Nanobody edits against Hyphomicrobium pyrrolidone-carboxylate peptidase

This site on Hyphomicrobium pyrrolidone-carboxylate peptidase poses a problem of mixed chemistry. Its helices and loops set leucine, isoleucine and alanine beside charges of both signs, so a binder has to cover nonpolar surface while accommodating polar groups that are costly to strip of water. The binder is a 118-residue nanobody. Every structure and binding effect described here is computed, not measured.

Target sequence: MTQSRPIILLTGFGAFPGVAHNVTADFVPKLAKSARALFADYDIVTEILPVAWERGPLRLGALLNGNAPVLALHFGVASASKGFRIELTGRNVCAPRPDADGALPPLSSIIAGGAASIAATLPVDDIVSRLKIADVPCCTSNDAGDYLCNVILYQSLTTAALAERPFMAGFIHMPEWLSEASGPFEDGHLTWNGALAGGLEMIATCLEAIEGDGRTSSARSGIRGNPSDWKTRR

Starting nanobody: QVKLEESGGGLVQAGGSLRLSCAASGRSFFTMPAGWFRQTPGKERELVAAIDWNGESTHYADSVKGRFTISRDNAKSTVYLQMNSLKPEDTAVYYCAAKYRRSEYGYWGPGTQVTVSS

A model of the two together, with the target as the first chain:
Amino acid sequence: MTQSRPIILLTGFGAFPGVAHNVTADFVPKLAKSARALFADYDIVTEILPVAWERGPLRLGALLNGNAPVLALHFGVASASKGFRIELTGRNVCAPRPDADGALPPLSSIIAGGAASIAATLPVDDIVSRLKIADVPCCTSNDAGDYLCNVILYQSLTTAALAERPFMAGFIHMPEWLSEASGPFEDGHLTWNGALAGGLEMIATCLEAIEGDGRTSSARSGIRGNPSDWKTRR
Amino acid sequence: QVKLEESGGGLVQAGGSLRLSCAASGRSFFTMPAGWFRQTPGKERELVAAIDWNGESTHYADSVKGRFTISRDNAKSTVYLQMNSLKPEDTAVYYCAAKYRRSEYGYWGPGTQVTVSS
Repeated sequence: MTQSRPIILLTGFGAFPGVAHNVTADFVPKLAKSARALFADYDIVTEILPVAWERGPLRLGALLNGNAPVLALHFGVASASKGFRIELTGRNVCAPRPDADGALPPLSSIIAGGAASIAATLPVDDIVSRLKIADVPCCTSNDAGDYLCNVILYQSLTTAALAERPFMAGFIHMPEWLSEASGPFEDGHLTWNGALAGGLEMIATCLEAIEGDGRTSSARSGIRGNPSDWKTRR
Repeated sequence: QVKLEESGGGLVQAGGSLRLSCAASGRSFFTMPAGWFRQTPGKERELVAAIDWNGESTHYADSVKGRFTISRDNAKSTVYLQMNSLKPEDTAVYYCAAKYRRSEYGYWGPGTQVTVSS
């Protein structure tokens, strides 16, 4: 009779060495506000994750376990990016770089003995098509790096693959700053207007794939094998 | 692809009010700027009011400013035109339109007649 709304998890990052202000810490709450108004059948949980080898993954694990989302969409900055960069692959690697706490990763891999890589499960072709139609600058990438953005992506994808009820997950890199100009871009560079519109398009595209072809949470039967109707997960 | 359909037109006495609705179907209407246009016989369509995708920026023709209000509800995929203090000169076919970014309006409804009697 009573059924909780399915959950969308949106995450961004806080400050880290060399980046005192992370635009995703402002972007994610603003995106969530608009998304709650637009996607009223879903509950939206937001978190700004610490850029920390230990604290970041620990917090993400608690969020994924405690919320059991149908969609986990993670945002981070990439210094060279002018638009959204949709990450296709998480890799089982950690660079020996200090985090926001000054710590190095305990291992060179995220999960000892885990798969070398794992594919994102976002409907990437449809996302790219919709962003292009909306004039939101975007591209795809097979290299999310080897720092906390990649760690969060790999962990989220691994958790999704092993969950009793698999969920869709992916990572979106965005520019370190967003233009205040009106319209979706200024001189090829993503604006606040474009980023928020594009974020809503990406969420909508993911939800359509979940509801239409991947079954809604009410129609999900759980993982019983390779879910070939999604992007490759293993 | 977006399909637009207007409703709420009709006959009203001068000084009266009407509210037009534009229902959209299809993907991505919630990120498209939208507008209301009107056309009288023998004249070109003219922009009446425009609204950005998020509702934060609006524009009005001088002839309707202060009397007409454009708004939108993206959860319902709908754009509205509240028309107050109507004048016989407001008599026209009203069209809902949408576009991506700064391009020309590329999606149009079939229009709804508004007639203001003196």

Numbering is sequential along each chain, with no antibody scheme.

In the starting binder's CDR1, Arg27 forms a salt bridge with target Glu208, Ser28 and Thr31 hydrogen bond to target Glu201, and Phe30 lies against the helices. In CDR2, Asp52 and Trp53 hydrogen bond to target Asn193. In CDR3, Tyr100 rests on target Ile133 and Arg101 pairs with target Asp135. This design is the first running best.

1. In the models, histidine in place of Thr31 appears to compromise binding severely. The threonine sits against target Ala197 and Glu201 and hydrogen bonds to the glutamate, whereas the variant cannot be placed reliably on the target. The imidazole ring may be too bulky for a spot that suits a compact, branched side chain. The edit is dropped.

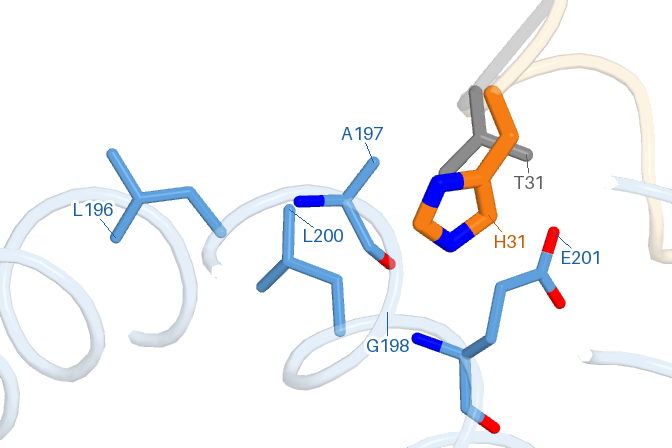
Histidine (orange) in place of Thr31 (gray), overlaid on the earlier pose, with target residues including Ala197 and Glu201 in blue. Dashes in these pictures mark polar contacts in a single prediction; the text counts only contacts that most of the models share.

2. As far as predicted binding goes, methionine in place of Arg101 is beneficial. The salt bridge to target Asp135 gives way to contact with target Pro184. Elsewhere, binder Arg102 settles against Asp135, and binder Asp52 loses its hydrogen bond to target Asn193. A flexible, nonpolar side chain against the proline ring may be worth more than an ion pair that competes with water. This variant becomes the running best.

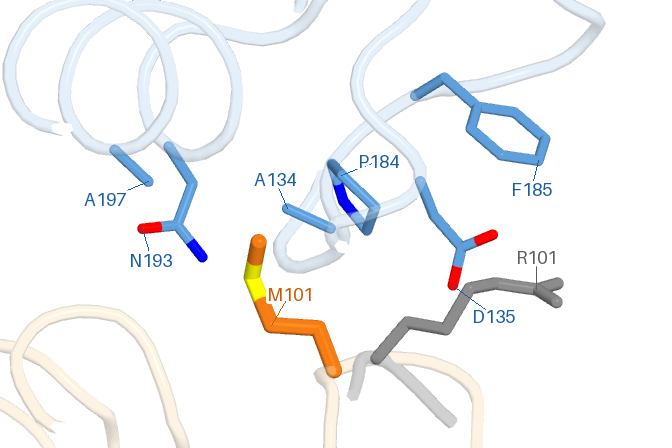
Methionine in place of Arg101, with target Asp135, Pro184, Phe185 and Asn193.

3. With asparagine in place of Trp53 and histidine in place of Tyr100, modelled binding deteriorates sharply relative to the running best. Asn53 keeps the hydrogen bond to target Asn193 but loses the indole's packing there and on Leu196, Ala197 and Leu200. His100 still meets target Ile133 and adds a hydrogen bond to its backbone. Among other shifts, binder Phe30 leaves target Ala204 and binder Thr31 leaves target Glu201. Lost nonpolar coverage is a plausible cause, though the edits' effects cannot be separated. Neither is kept.

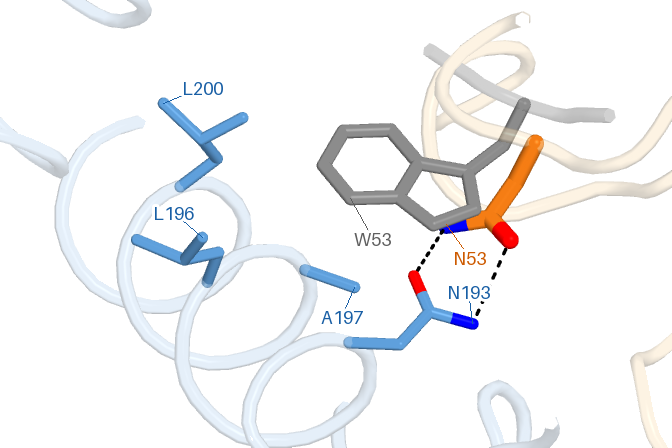
Asparagine in place of Trp53, with target Asn193, Leu196, Ala197 and Leu200.

4. The variant with lysine in place of Tyr100 and valine in place of Arg102 underperforms the running best in predicted binding. Lysine keeps the tyrosine's contact with target Ile133. Valine keeps the arginine's contacts with target Asp135 and Pro184 but does not reach Phe185. Either the missing aromatic ring or the shorter reach could be responsible, and both edits are dropped.

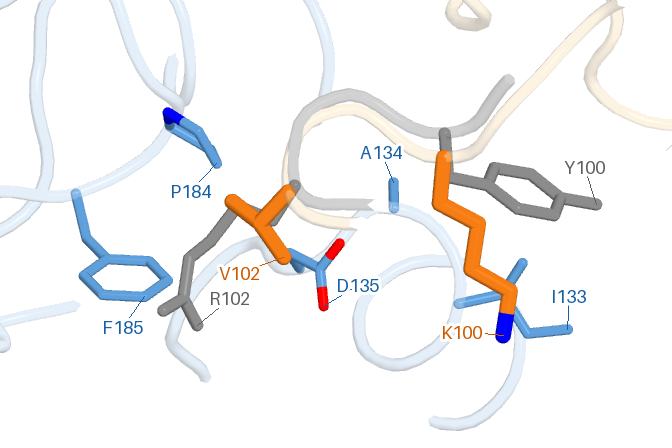
Lysine in place of Tyr100 and valine in place of Arg102, with target Ile133, Asp135, Pro184 and Phe185.

5. Introducing tyrosine in place of Arg27 and valine in place of Phe30 greatly lowers the binder's computed affinity. In the running best, Arg27 pairs with target Glu208, and Phe30 spans target Leu38, Leu200, Glu201 and Ala204. No dependable complex emerges for the variant. Tyrosine lacks the charge and valine the ring's breadth, so either edit may contribute. Neither is kept.

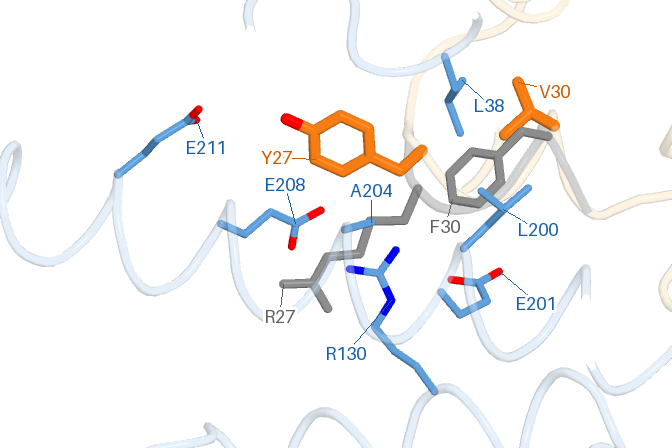
Tyrosine in place of Arg27 and valine in place of Phe30, overlaid on the earlier pose, with target Leu38, Arg130, Leu200 and Glu208.

6. Given aspartate in place of Asn54, the variant is expected to fall short of the running best in binding. Both side chains only graze target Asn193. The variant even gains hydrogen bonds, from binder Asp52 to Asn193 and from the backbone of binder Arg102 to target Asp135, so the contacts do not explain the decline. Asn54 stays.

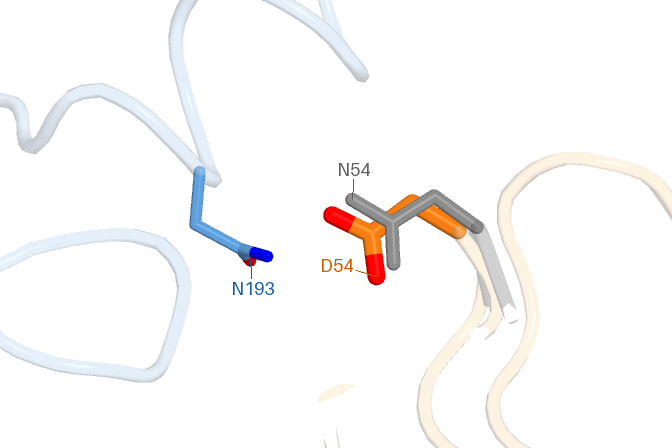
Aspartate in place of Asn54, with target Asn193.

7. In the models, isoleucine in place of Thr31 together with glycine in place of Ser103 appears to boost binding. Isoleucine gives up the hydrogen bond to target Glu201 but still lies against that residue and Ala197. Position 103 has no lasting target contact before or after. Binder Tyr100 gains target Ala134, and Met101 takes over from Trp53 in packing against target Asn193. Isoleucine, branched like threonine and unlike histidine, may add nonpolar surface in a shape that fits, while glycine may let CDR3 adjust. Neither can be credited alone, and both join Met101 in the running best.

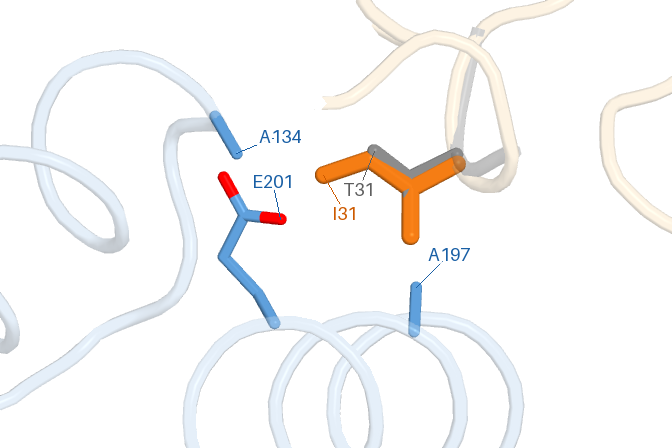
Isoleucine in place of Thr31, with target Ala134, Ala197 and Glu201.

8. As far as modelled binding goes, arginine in place of Phe30 is highly detrimental. The phenyl ring covers target Leu38, Leu200, Glu201 and Ala204, and with arginine the binder has no trustworthy placement. Even with Glu201 nearby, this largely nonpolar patch probably disfavors a buried charge. Phe30 stays.

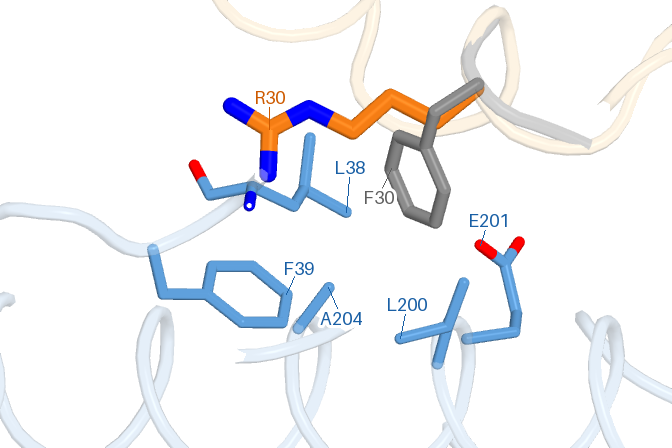
Arginine in place of Phe30, overlaid on the earlier pose, with target Leu38, Leu200, Glu201 and Ala204.

9. With histidine in place of both Trp53 and Arg102, predicted binding deteriorates steeply. Trp53 hydrogen bonds to target Asn193 and covers Leu196, Ala197 and Leu200, while Arg102 lies along target Asp135, Pro184 and Phe185. The variant's position is too uncertain to assign contacts. As in variant 3, a large loss accompanies a smaller residue at 53, which suggests that the indole matters but does not isolate it. Both edits are dropped.

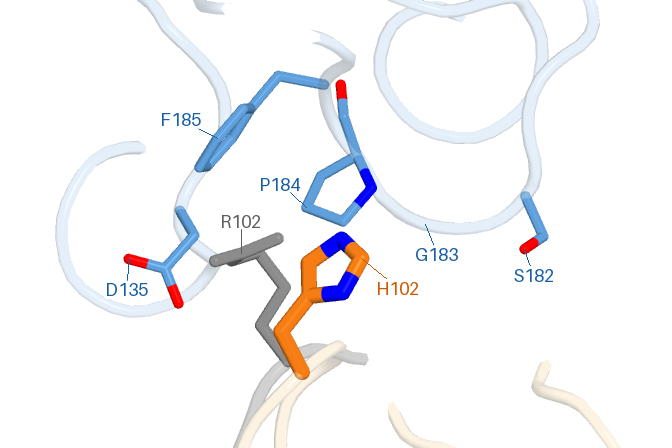
Histidine in place of Arg102, overlaid on the earlier pose, with target Asp135, Pro184 and Phe185.

10. The variant with glutamate in place of Arg27 underperforms the running best by a wide margin in computed binding. Arginine rests against target Arg130, despite their like charges, and pairs with target Glu208. Glutamate reverses this, pairing with Arg130 and bringing its negative charge near Glu208. The two salt bridges seem unequal, perhaps because the site is acidic overall. Arg27 stays.

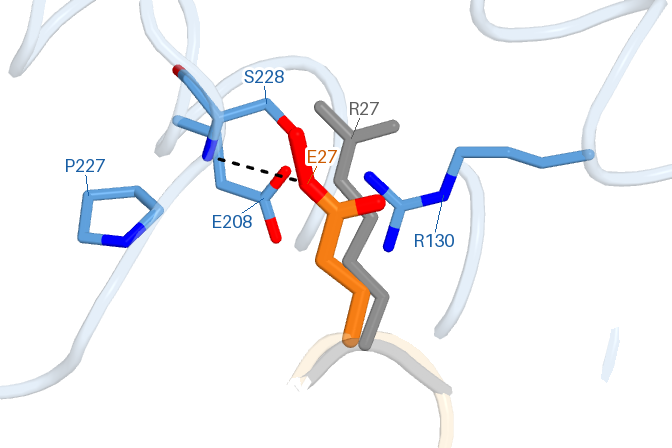
Glutamate in place of Arg27, with target Arg130 and Glu208.

11. Introducing serine in place of Arg102 roughly keeps the binder's predicted affinity. Serine still touches target Asp135 and Pro184, loses Phe185, and adds a hydrogen bond to Asp135. That bond may offset the lost reach, or the position may contribute little. The running best is unchanged.

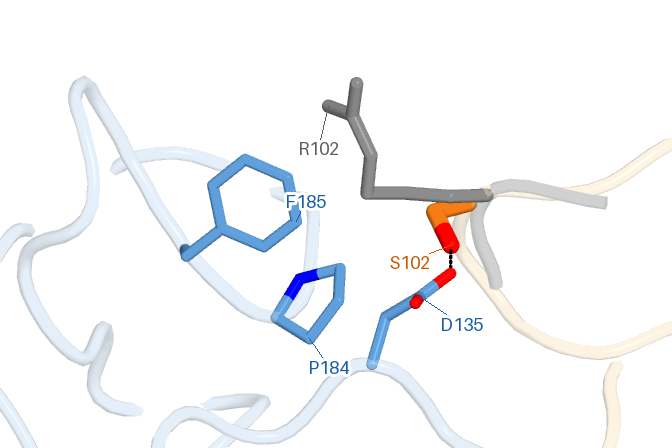
Serine in place of Arg102, with target Asp135, Pro184 and Phe185.

12. Given isoleucine in place of Arg102, the variant is expected to bind about as well as the running best. Like arginine, isoleucine meets target Asp135, Pro184 and Phe185, so positive charge seems unnecessary here. This tolerance points toward Lys100 as the likelier liability in variant 4. Arg102 is retained.

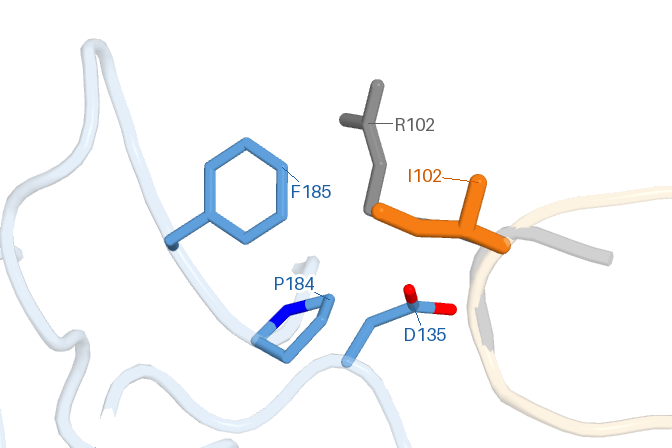
Isoleucine in place of Arg102, with target Asp135, Pro184 and Phe185.

13. In the models, threonine in place of Ser28 with serine in place of Tyr100 appears to compromise binding heavily. Ser28 hydrogen bonds to target Glu201 and Tyr100 covers target Ile133 and Ala134, but the variant yields no reliable bound structure. The added methyl might crowd the hydrogen bond, or serine might leave nonpolar surface bare. Neither edit is kept.

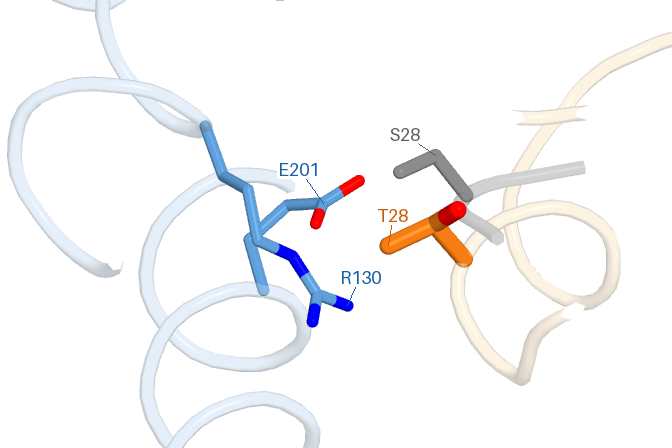
Threonine in place of Ser28, overlaid on the earlier pose, with target Arg130 and Glu201.

14. As far as predicted binding goes, isoleucine in place of Tyr100 is detrimental. It keeps contact with target Ala134 but loses Ile133, while binder Trp53 regains packing against target Asn193. Nonpolar character alone seems insufficient, and tyrosine's long, flat side chain may cover this surface better. Tyr100 stays.

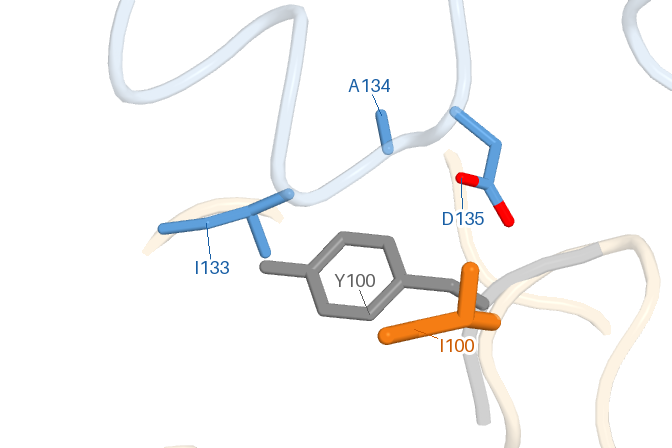
Isoleucine in place of Tyr100, with target Ile133, Ala134 and Asp135.

The best design overall is variant 7, carrying isoleucine in place of Thr31, methionine in place of Arg101 and glycine in place of Ser103. It is predicted to bind far better than the starting nanobody, and its interface is modelled with confidence.

Final nanobody: QVKLEESGGGLVQAGGSLRLSCAASGRSFFIMPAGWFRQTPGKERELVAAIDWNGESTHYADSVKGRFTISRDNAKSTVYLQMNSLKPEDTAVYYCAAKYMRGEYGYWGPGTQVTVSS

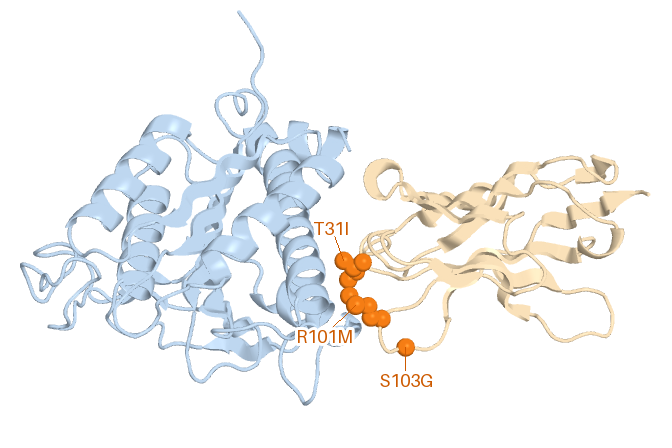
The final complex, with the target pale blue, the binder pale orange and side chains that differ from the start as orange spheres.

The predictions favor a binder that covers this target's nonpolar helical surface with aromatic rings: Phe30 on target Leu38, Leu200 and Ala204, Tyr100 on Ile133 and Ala134, and Trp53 on Leu196, Ala197 and Leu200, though the case for Trp53 rests on paired edits. They also favor methionine at 101 against target Pro184, and isoleucine at 31 together with glycine at 103. Among polar contacts, they favor arginine at 27 facing target Glu208, and the best design keeps Ser28 bonded to target Glu201. Position 102 accepts arginine, serine or isoleucine about equally. They disfavor acidic residues at 27 or 54, arginine at 30, histidine at 31, and smaller replacements for the three aromatic residues.